# Side-chain replacements in a minibinder against an SbsA Ig-like domain-containing protein

The target was an SbsA Ig-like domain-containing protein from a Syntrophomonadaceae bacterium.

Target sequence: MAGNLRLINSFPPTGADDVPRTRSGLVQLRFSQDVVSDQRIWNHNMRQIQAFQNLLRIPIRVRHLRRCPNFIFVLLDVPLLQNTHYKVVVLPDLMSTSGQKLGTTEVVFFDTGPCVNIPG

Starting binder sequence: MSTEELYEEKELLRYLIARLKVYIRAHKKTGKPHKKWGGKSLKELIKKLKEYEKMLEEVMKELQ

Backbone model:
Amino acid sequence: MAGNLRLINSFPPTGADDVPRTRSGLVQLRFSQDVVSDQRIWNHNMRQIQAFQNLLRIPIRVRHLRRCPNFIFVLLDVPLLQNTHYKVVVLPDLMSTSGQKLGTTEVVFFDTGPCVNIPG
Amino acid sequence: MSTEELYEEKELLRYLIARLKVYIRAHKKTGKPHKKWGGKSLKELIKKLKEYEKMLEEVMKELQ
């Protein structure tokens, strides 16, 4: 009856192009339910996220804000390259604090533009 | 909340603010919403910027 745990959107939105480069990329993921407020669930969820630069898996840091329980923030721990394809993959076992699983693999992707040396 | 956790929130908020400022500048230059922002208006971008700036101010106050 209650809606499933879903990925509602991202920022940058999937399919975005010409995304400005910052020193470290940041992908914001918005979910339909709280995915961060329980420490056991949060530790599990941090392991359910992967990112890629083109076809290569890259290191990430996964973070949240106290006031934003439905949001996960993914920091791409590589210098962003110009004109490059990036993916963030969220695995099906990601879980809400109510115990619901995402149940599908969700992919957010974007491309960087030609600009270099963007502050941030 | 530990000092380490506060520093993590501080750094994340700084990234979010910097990114929004870039998008706001780009929006002002073109005068139009852009698909890379999910179609968000300038007003929505500025509202979110102010929300994050307030959160940052609160975190910095807690660190003192």

All structures and outcomes described here were computed, and none was measured in the laboratory.

## E9M

Applied to this binder, E9M was predicted to be severely detrimental to binding. Glu9, in the binder's first helix, had rested against Leu65 and Arg66 in a target loop, forming a salt bridge with the Arg66 side chain and a hydrogen bond to its backbone. Methionine has a similar reach but no charge and little capacity for hydrogen bonding. The mutant could not be placed reliably on the target, suggesting that the glutamate's polar contacts helped anchor the helix. The starting design remained the parent sequence, the best so far and the basis for comparison.

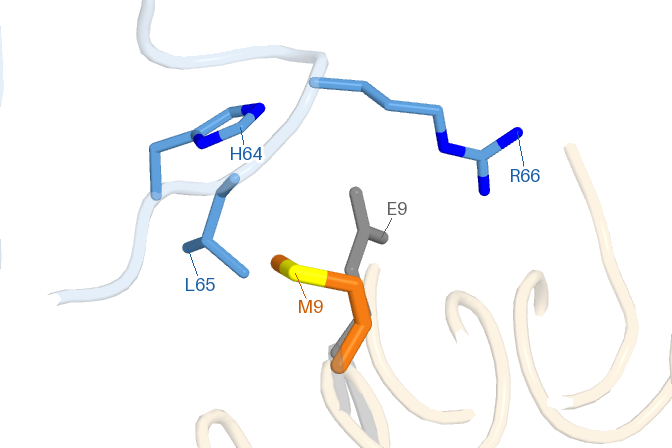
E9M is overlaid on the parent pose near target His64, Leu65 and Arg66, with the old side chain gray, the new one orange and target residues blue. Here and below, any dashes link polar atoms that lie close in one sampled model; a bond that most other predictions lack is treated as absent in the text.

## E9Y/K35R

As far as binding the target goes, E9Y/K35R was predicted to be highly detrimental. Tyrosine put a bulky, uncharged ring where binder Glu9 had paired with target Arg66. The other replacement preserved the charge of Lys35, a binder loop residue that had only grazed target Pro13. Again no dependable pose emerged, and the mutant was discarded. The resemblance to E9M made position 9 the likelier cause, although K35R was not tested alone.

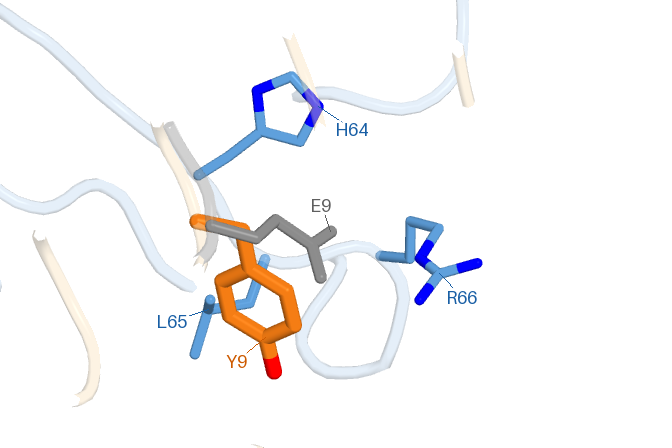
E9Y is overlaid on the parent pose beside target His64, Leu65 and Arg66.

## E8W

What the E8W mutant did to predicted binding, relative to the parent sequence, was reduce it. Glu8, in the binder's first helix, had lain against Arg63 on a target strand and formed a salt bridge with it. Tryptophan maintained the packing but could not pair with the charge. The large ring may have fitted this polar site poorly, though the mutant could not distinguish added bulk from lost charge. Glu8 was retained.

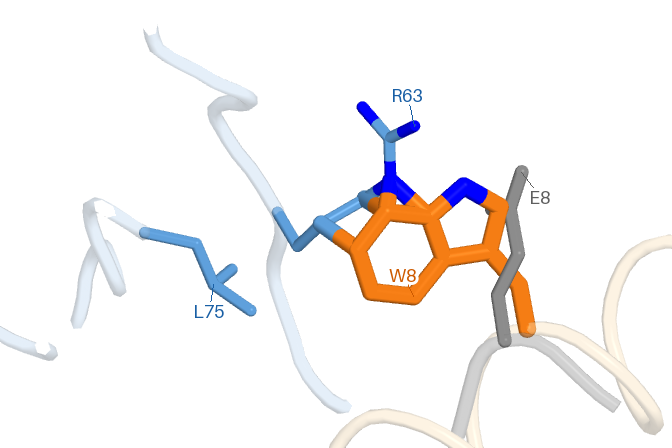
E8W is shown with target Arg63 and Leu75.

## R19N

Applied to this binder, R19N was predicted to be beneficial for binding. Arg19, farther along the first helix, had packed against target Phe11 and Leu26 and hydrogen-bonded to both backbones and to Gln28. The shorter, neutral asparagine still touched Leu26 but made its hydrogen bond to Thr22 in a target loop.

Elsewhere, binder Trp37 came to rest on target Asp18 and hydrogen-bonded to its backbone, while binder Glu8 lost its packing against target Arg63. These shifts suggested that the smaller side chain let the binder settle differently on the target, outweighing the loss of arginine's hydrogen bonds. The mutant became the parent sequence.

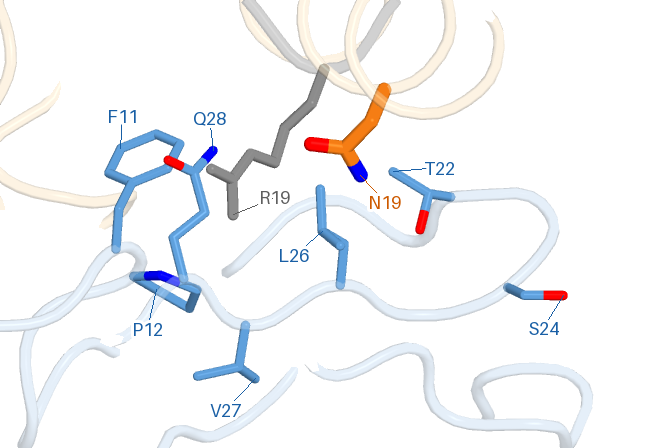
R19N is shown among target residues including Phe11, Thr22, Ser24, Leu26 and Gln28.

## E5L

As far as binding the target goes, E5L was predicted to be neutral. Glu5, near the start of the binder's first helix, had made only glancing contact with target Gln39, and leucine found no consistent partner. Binder Glu8 regained its packing against target Arg63 without evident benefit. A hydrophobic side chain probably had little to offer where it met no surface to cover, and the replacement was not kept.

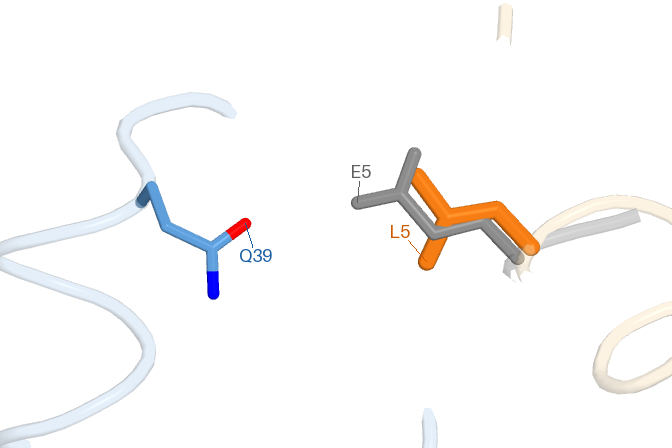
E5L is shown with target Gln39.

## L16M/H34E

What the L16M/H34E mutant did to predicted binding, relative to the parent sequence, was improve it. Leu16, in the binder's first helix, had packed on Leu26 and Phe73 of the target's strands. Methionine preserved these contacts and also reached target Leu65, plausibly because its longer, unbranched chain could adapt to the hydrophobic patch.

Position 34, in the binder's loop, had no persistent target contact as either histidine or glutamate. The contacts therefore pointed toward Met16, but an indirect effect of Glu34 could not be excluded. Both replacements joined R19N in the new parent sequence.

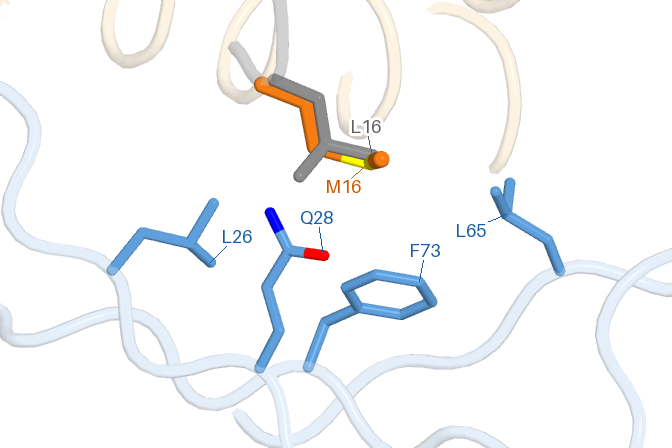
L16M is shown with target Leu26, Gln28, Leu65 and Phe73.

## K48I

Applied to this binder, K48I was predicted to be neutral for binding. Position 48 lay in the second helix, where neither lysine nor isoleucine engaged the target. Exchanging a positive charge for a branched hydrocarbon apparently mattered little away from the interface, and the parent sequence stood.

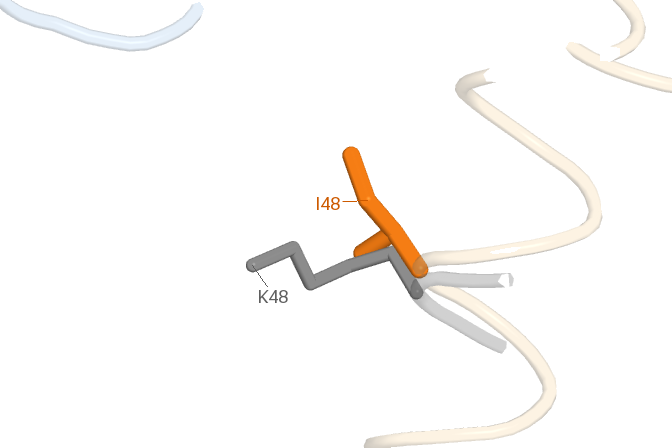
K48I is shown with no target residue close enough to be drawn.

## R25A

As far as binding the target goes, R25A was predicted to make little difference. Arg25, in the binder's first helix, had packed on Ile118 and hydrogen-bonded to the backbone of Pro119, near the target's C terminus. Alanine lost the hydrogen bond and merely brushed Ile118. These contacts thus appeared dispensable, perhaps because a chain end offers a flexible partner. With no gain, the replacement was left out.

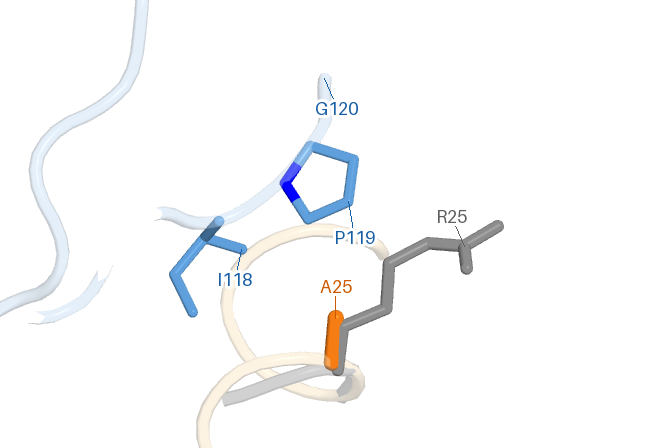
R25A is shown with target Ile118, Pro119 and Gly120.

## E8A

What the E8A mutant did to predicted binding, relative to the parent sequence, was essentially nothing. In this parent, binder Glu8 packed on target Arg63 without the salt bridge seen in the starting design. Alanine gave up even that contact at no apparent cost. This suggested that the trouble with E8W had been bulk more than lost charge, although the two mutants came from different parents. Glu8 stayed in place.

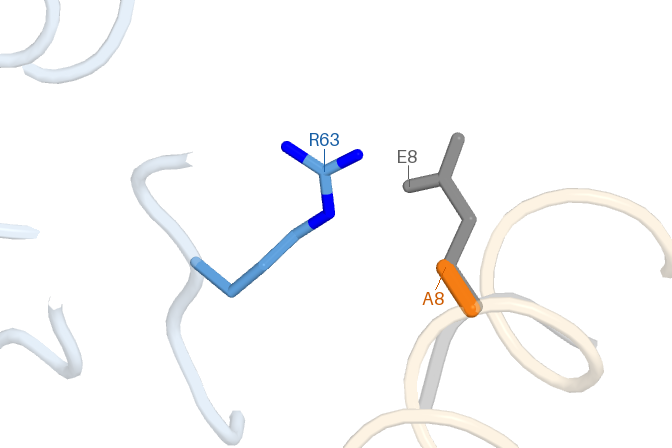
E8A is shown with target Arg63.

## K40M

Applied to this binder, K40M was predicted to be neutral for binding. Lys40, in the binder's loop, had leaned on Phe11 of a target strand, and methionine did the same. Both residues offer a long nonpolar segment to an aromatic ring, so the contact probably did not depend on lysine's charge. The mutant was not carried forward.

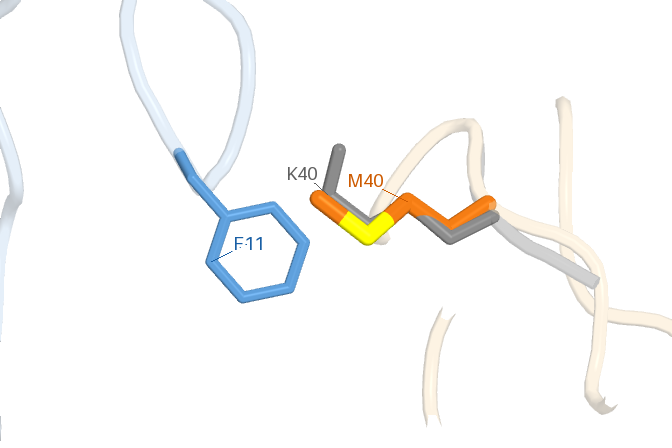
K40M is shown with target Phe11.

## I24V/M55L

As far as binding the target goes, I24V/M55L was predicted to be neutral. Position 24, in the binder's first helix, made no lasting target contact before or after shortening. In the second helix, Met55 had packed on target Cys68, whereas leucine packed on the neighboring Arg67. Binder Val22 also picked up contact with target Ile118. These conservative replacements seemed to rearrange peripheral packing without improving it, and neither was adopted.

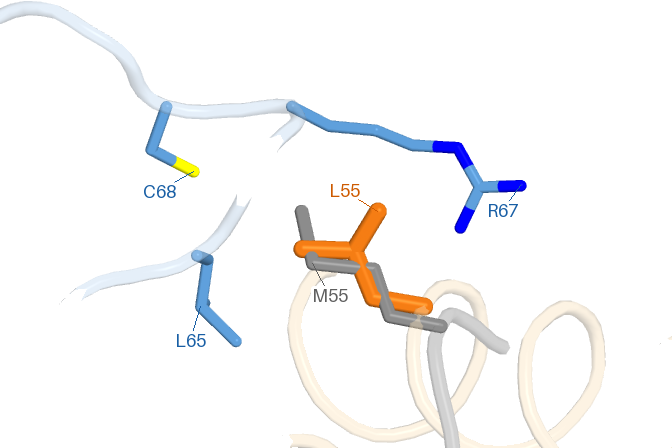
M55L is shown with target Leu65, Arg67 and Cys68.

## M16Y/L45I

What the M16Y/L45I mutant did to predicted binding, relative to the parent sequence, was reduce it. Binder Met16 had spanned target Leu26, Leu65 and Phe73. Tyrosine kept Leu26 and hydrogen-bonded to target Gln28, but lost both Leu65 and Phe73. In the second helix, L45I removed a marginal contact with target Phe11.

Binder Tyr15 also lost its hydrogen bond to the backbone of target Gly25, while binder Asn19 gained one to target Thr22 and binder Met55 packed on target Arg67. The rigid, polar-tipped ring probably suited the hydrophobic patch less well than methionine, though L45I may have contributed. The parent sequence was retained.

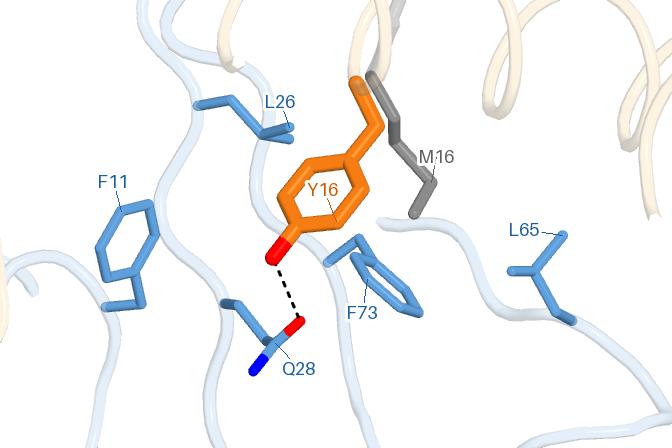
M16Y is shown with target Phe11, Leu26, Gln28, Leu65 and Phe73.

## E5D

Applied to this binder, E5D was predicted to be neutral for binding. The replacement shortened the side chain and preserved its charge, and neither residue held a contact with the target. Together with E5L, this suggested a tolerant position in the first helix. Glu5 was kept.

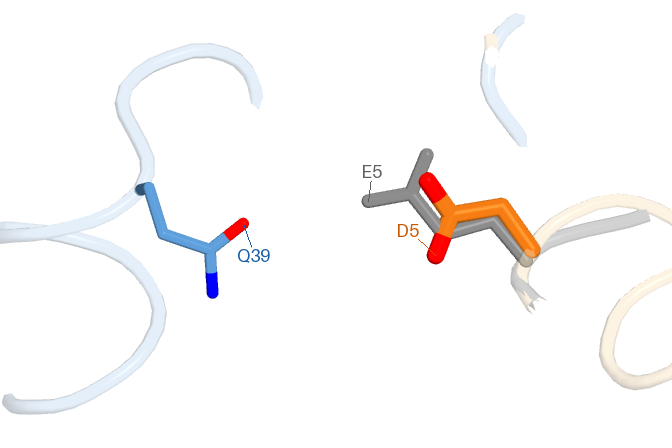
E5D is shown with target Gln39.

## E9D/L12V

As far as binding the target goes, E9D/L12V was predicted to be strongly detrimental. Binder Asp9 still touched target Leu65 and formed the salt bridge with target Arg66, but the shorter side chain lost the hydrogen bond to the Arg66 backbone. One helical turn away, Val12 preserved leucine's contacts with target Arg63, Leu65 and Phe73 but no longer reached His64.

Binder Glu62 lost its own salt bridge with target Arg66. New salt bridges, from binder Glu11 to target Arg61 and from binder Lys35 to target Asp18, did not compensate. Position 9 may have needed glutamate's reach as well as its charge, but valine's smaller size and weaker helix preference could also have been responsible. Both replacements were rejected.

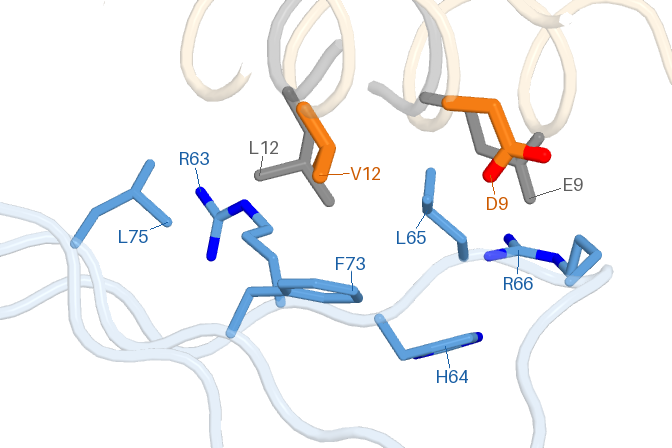
E9D/L12V is shown with target Arg63, His64, Leu65, Arg66, Phe73 and Leu75.

## E9L

What the E9L mutant did to predicted binding, relative to the parent sequence, was reduce it sharply. Leucine could form neither the salt bridge nor the backbone hydrogen bond with target Arg66, and it scarcely reached target Leu65.

The disturbance spread along the binder: Met1 lost target Arg66, Leu12 exchanged target His64 and Phe73 for Leu75, and Met55 moved against target Leu65. This single replacement supported the inference that Glu9 held the helix in position for its neighbors to pack. The parent sequence was unchanged.

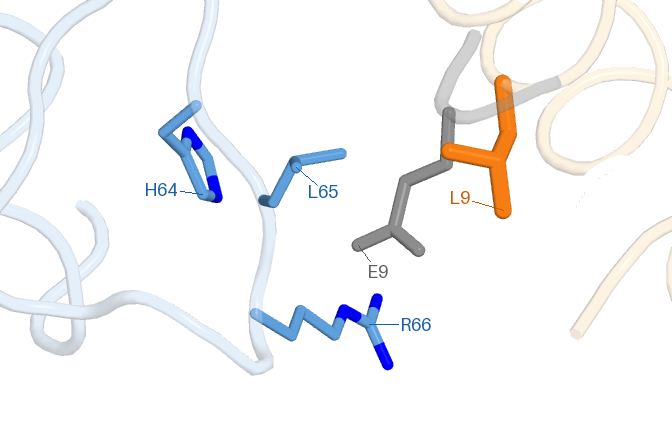
E9L is shown with target His64, Leu65 and Arg66.

## K32R/K48I

Applied to this binder, K32R/K48I was predicted to be neutral for binding. K32R conserved a positive charge in the binder's loop, and K48I repeated the earlier change in the second helix. Neither position made sustained contact with the target in either form, consistent with the lack of effect. Neither replacement was kept.

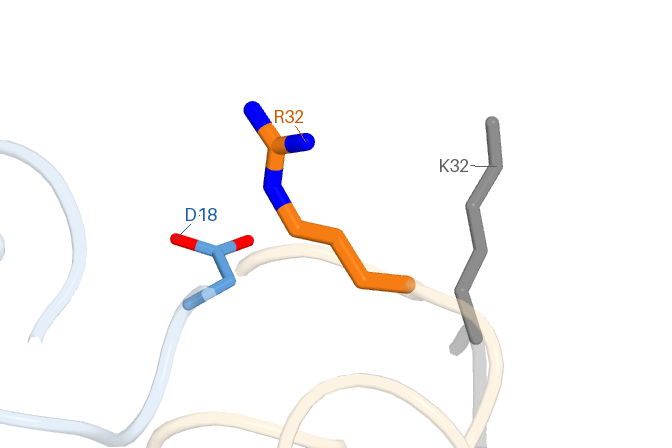
K32R is shown with target Asp18.

## The resulting design

The best design overall was L16M/R19N/H34E, which was predicted to bind better than the starting sequence and had a confidently modelled interface.

Final binder sequence: MSTEELYEEKELLRYMIANLKVYIRAHKKTGKPEKKWGGKSLKELIKKLKEYEKMLEEVMKELQ

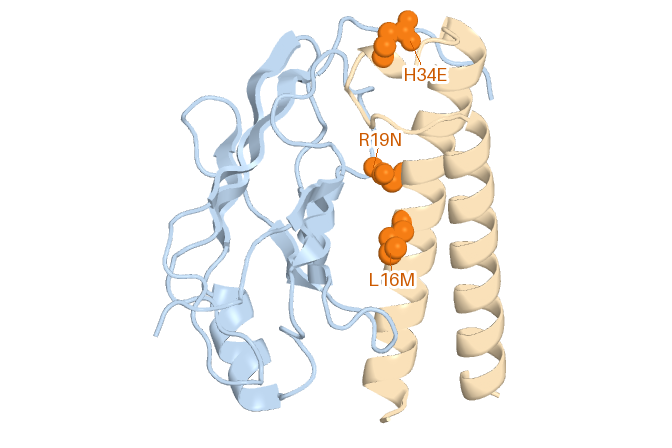
The final complex is shown with the target pale blue, the binder pale orange and the side chains that differ from the start as orange spheres.

## What the predictions favored for this target

The clearest preference was for glutamate at binder position 9, long enough to engage both the charge and the backbone of target Arg66. Every mutant that altered it fared far worse. Beside this anchor, the predictions favored aliphatic side chains over the patch formed by target Leu26, Leu65 and Phe73, with leucine at position 12 and flexible methionine at 16, although both preferences came from double mutants. At position 19, a compact, neutral hydrogen-bonding residue was preferred to arginine. In the final model, Asn19 touched target Leu26 and bonded to the backbone of target Ser24.

Other binder residues completed the modelled interface but were never varied. Leu13 lay on target Leu65, the aromatic Tyr15 covered target Leu26 and Leu75, and Tyr23 and Trp37 met target Val19 and Pro20. From the second helix, Tyr52 hydrogen-bonded to target Gln28, while Glu58 and Glu62 paired with target Arg67 and Arg66, respectively.

The replacements tried at binder positions 5, 24, 25, 32, 40, 48 and 55 offered no predicted gain. The predictions argued against removing the charge at position 9, placing a bulky ring at position 8 and, less certainly, shortening the side chains at 9 and 12 or introducing tyrosine at 16.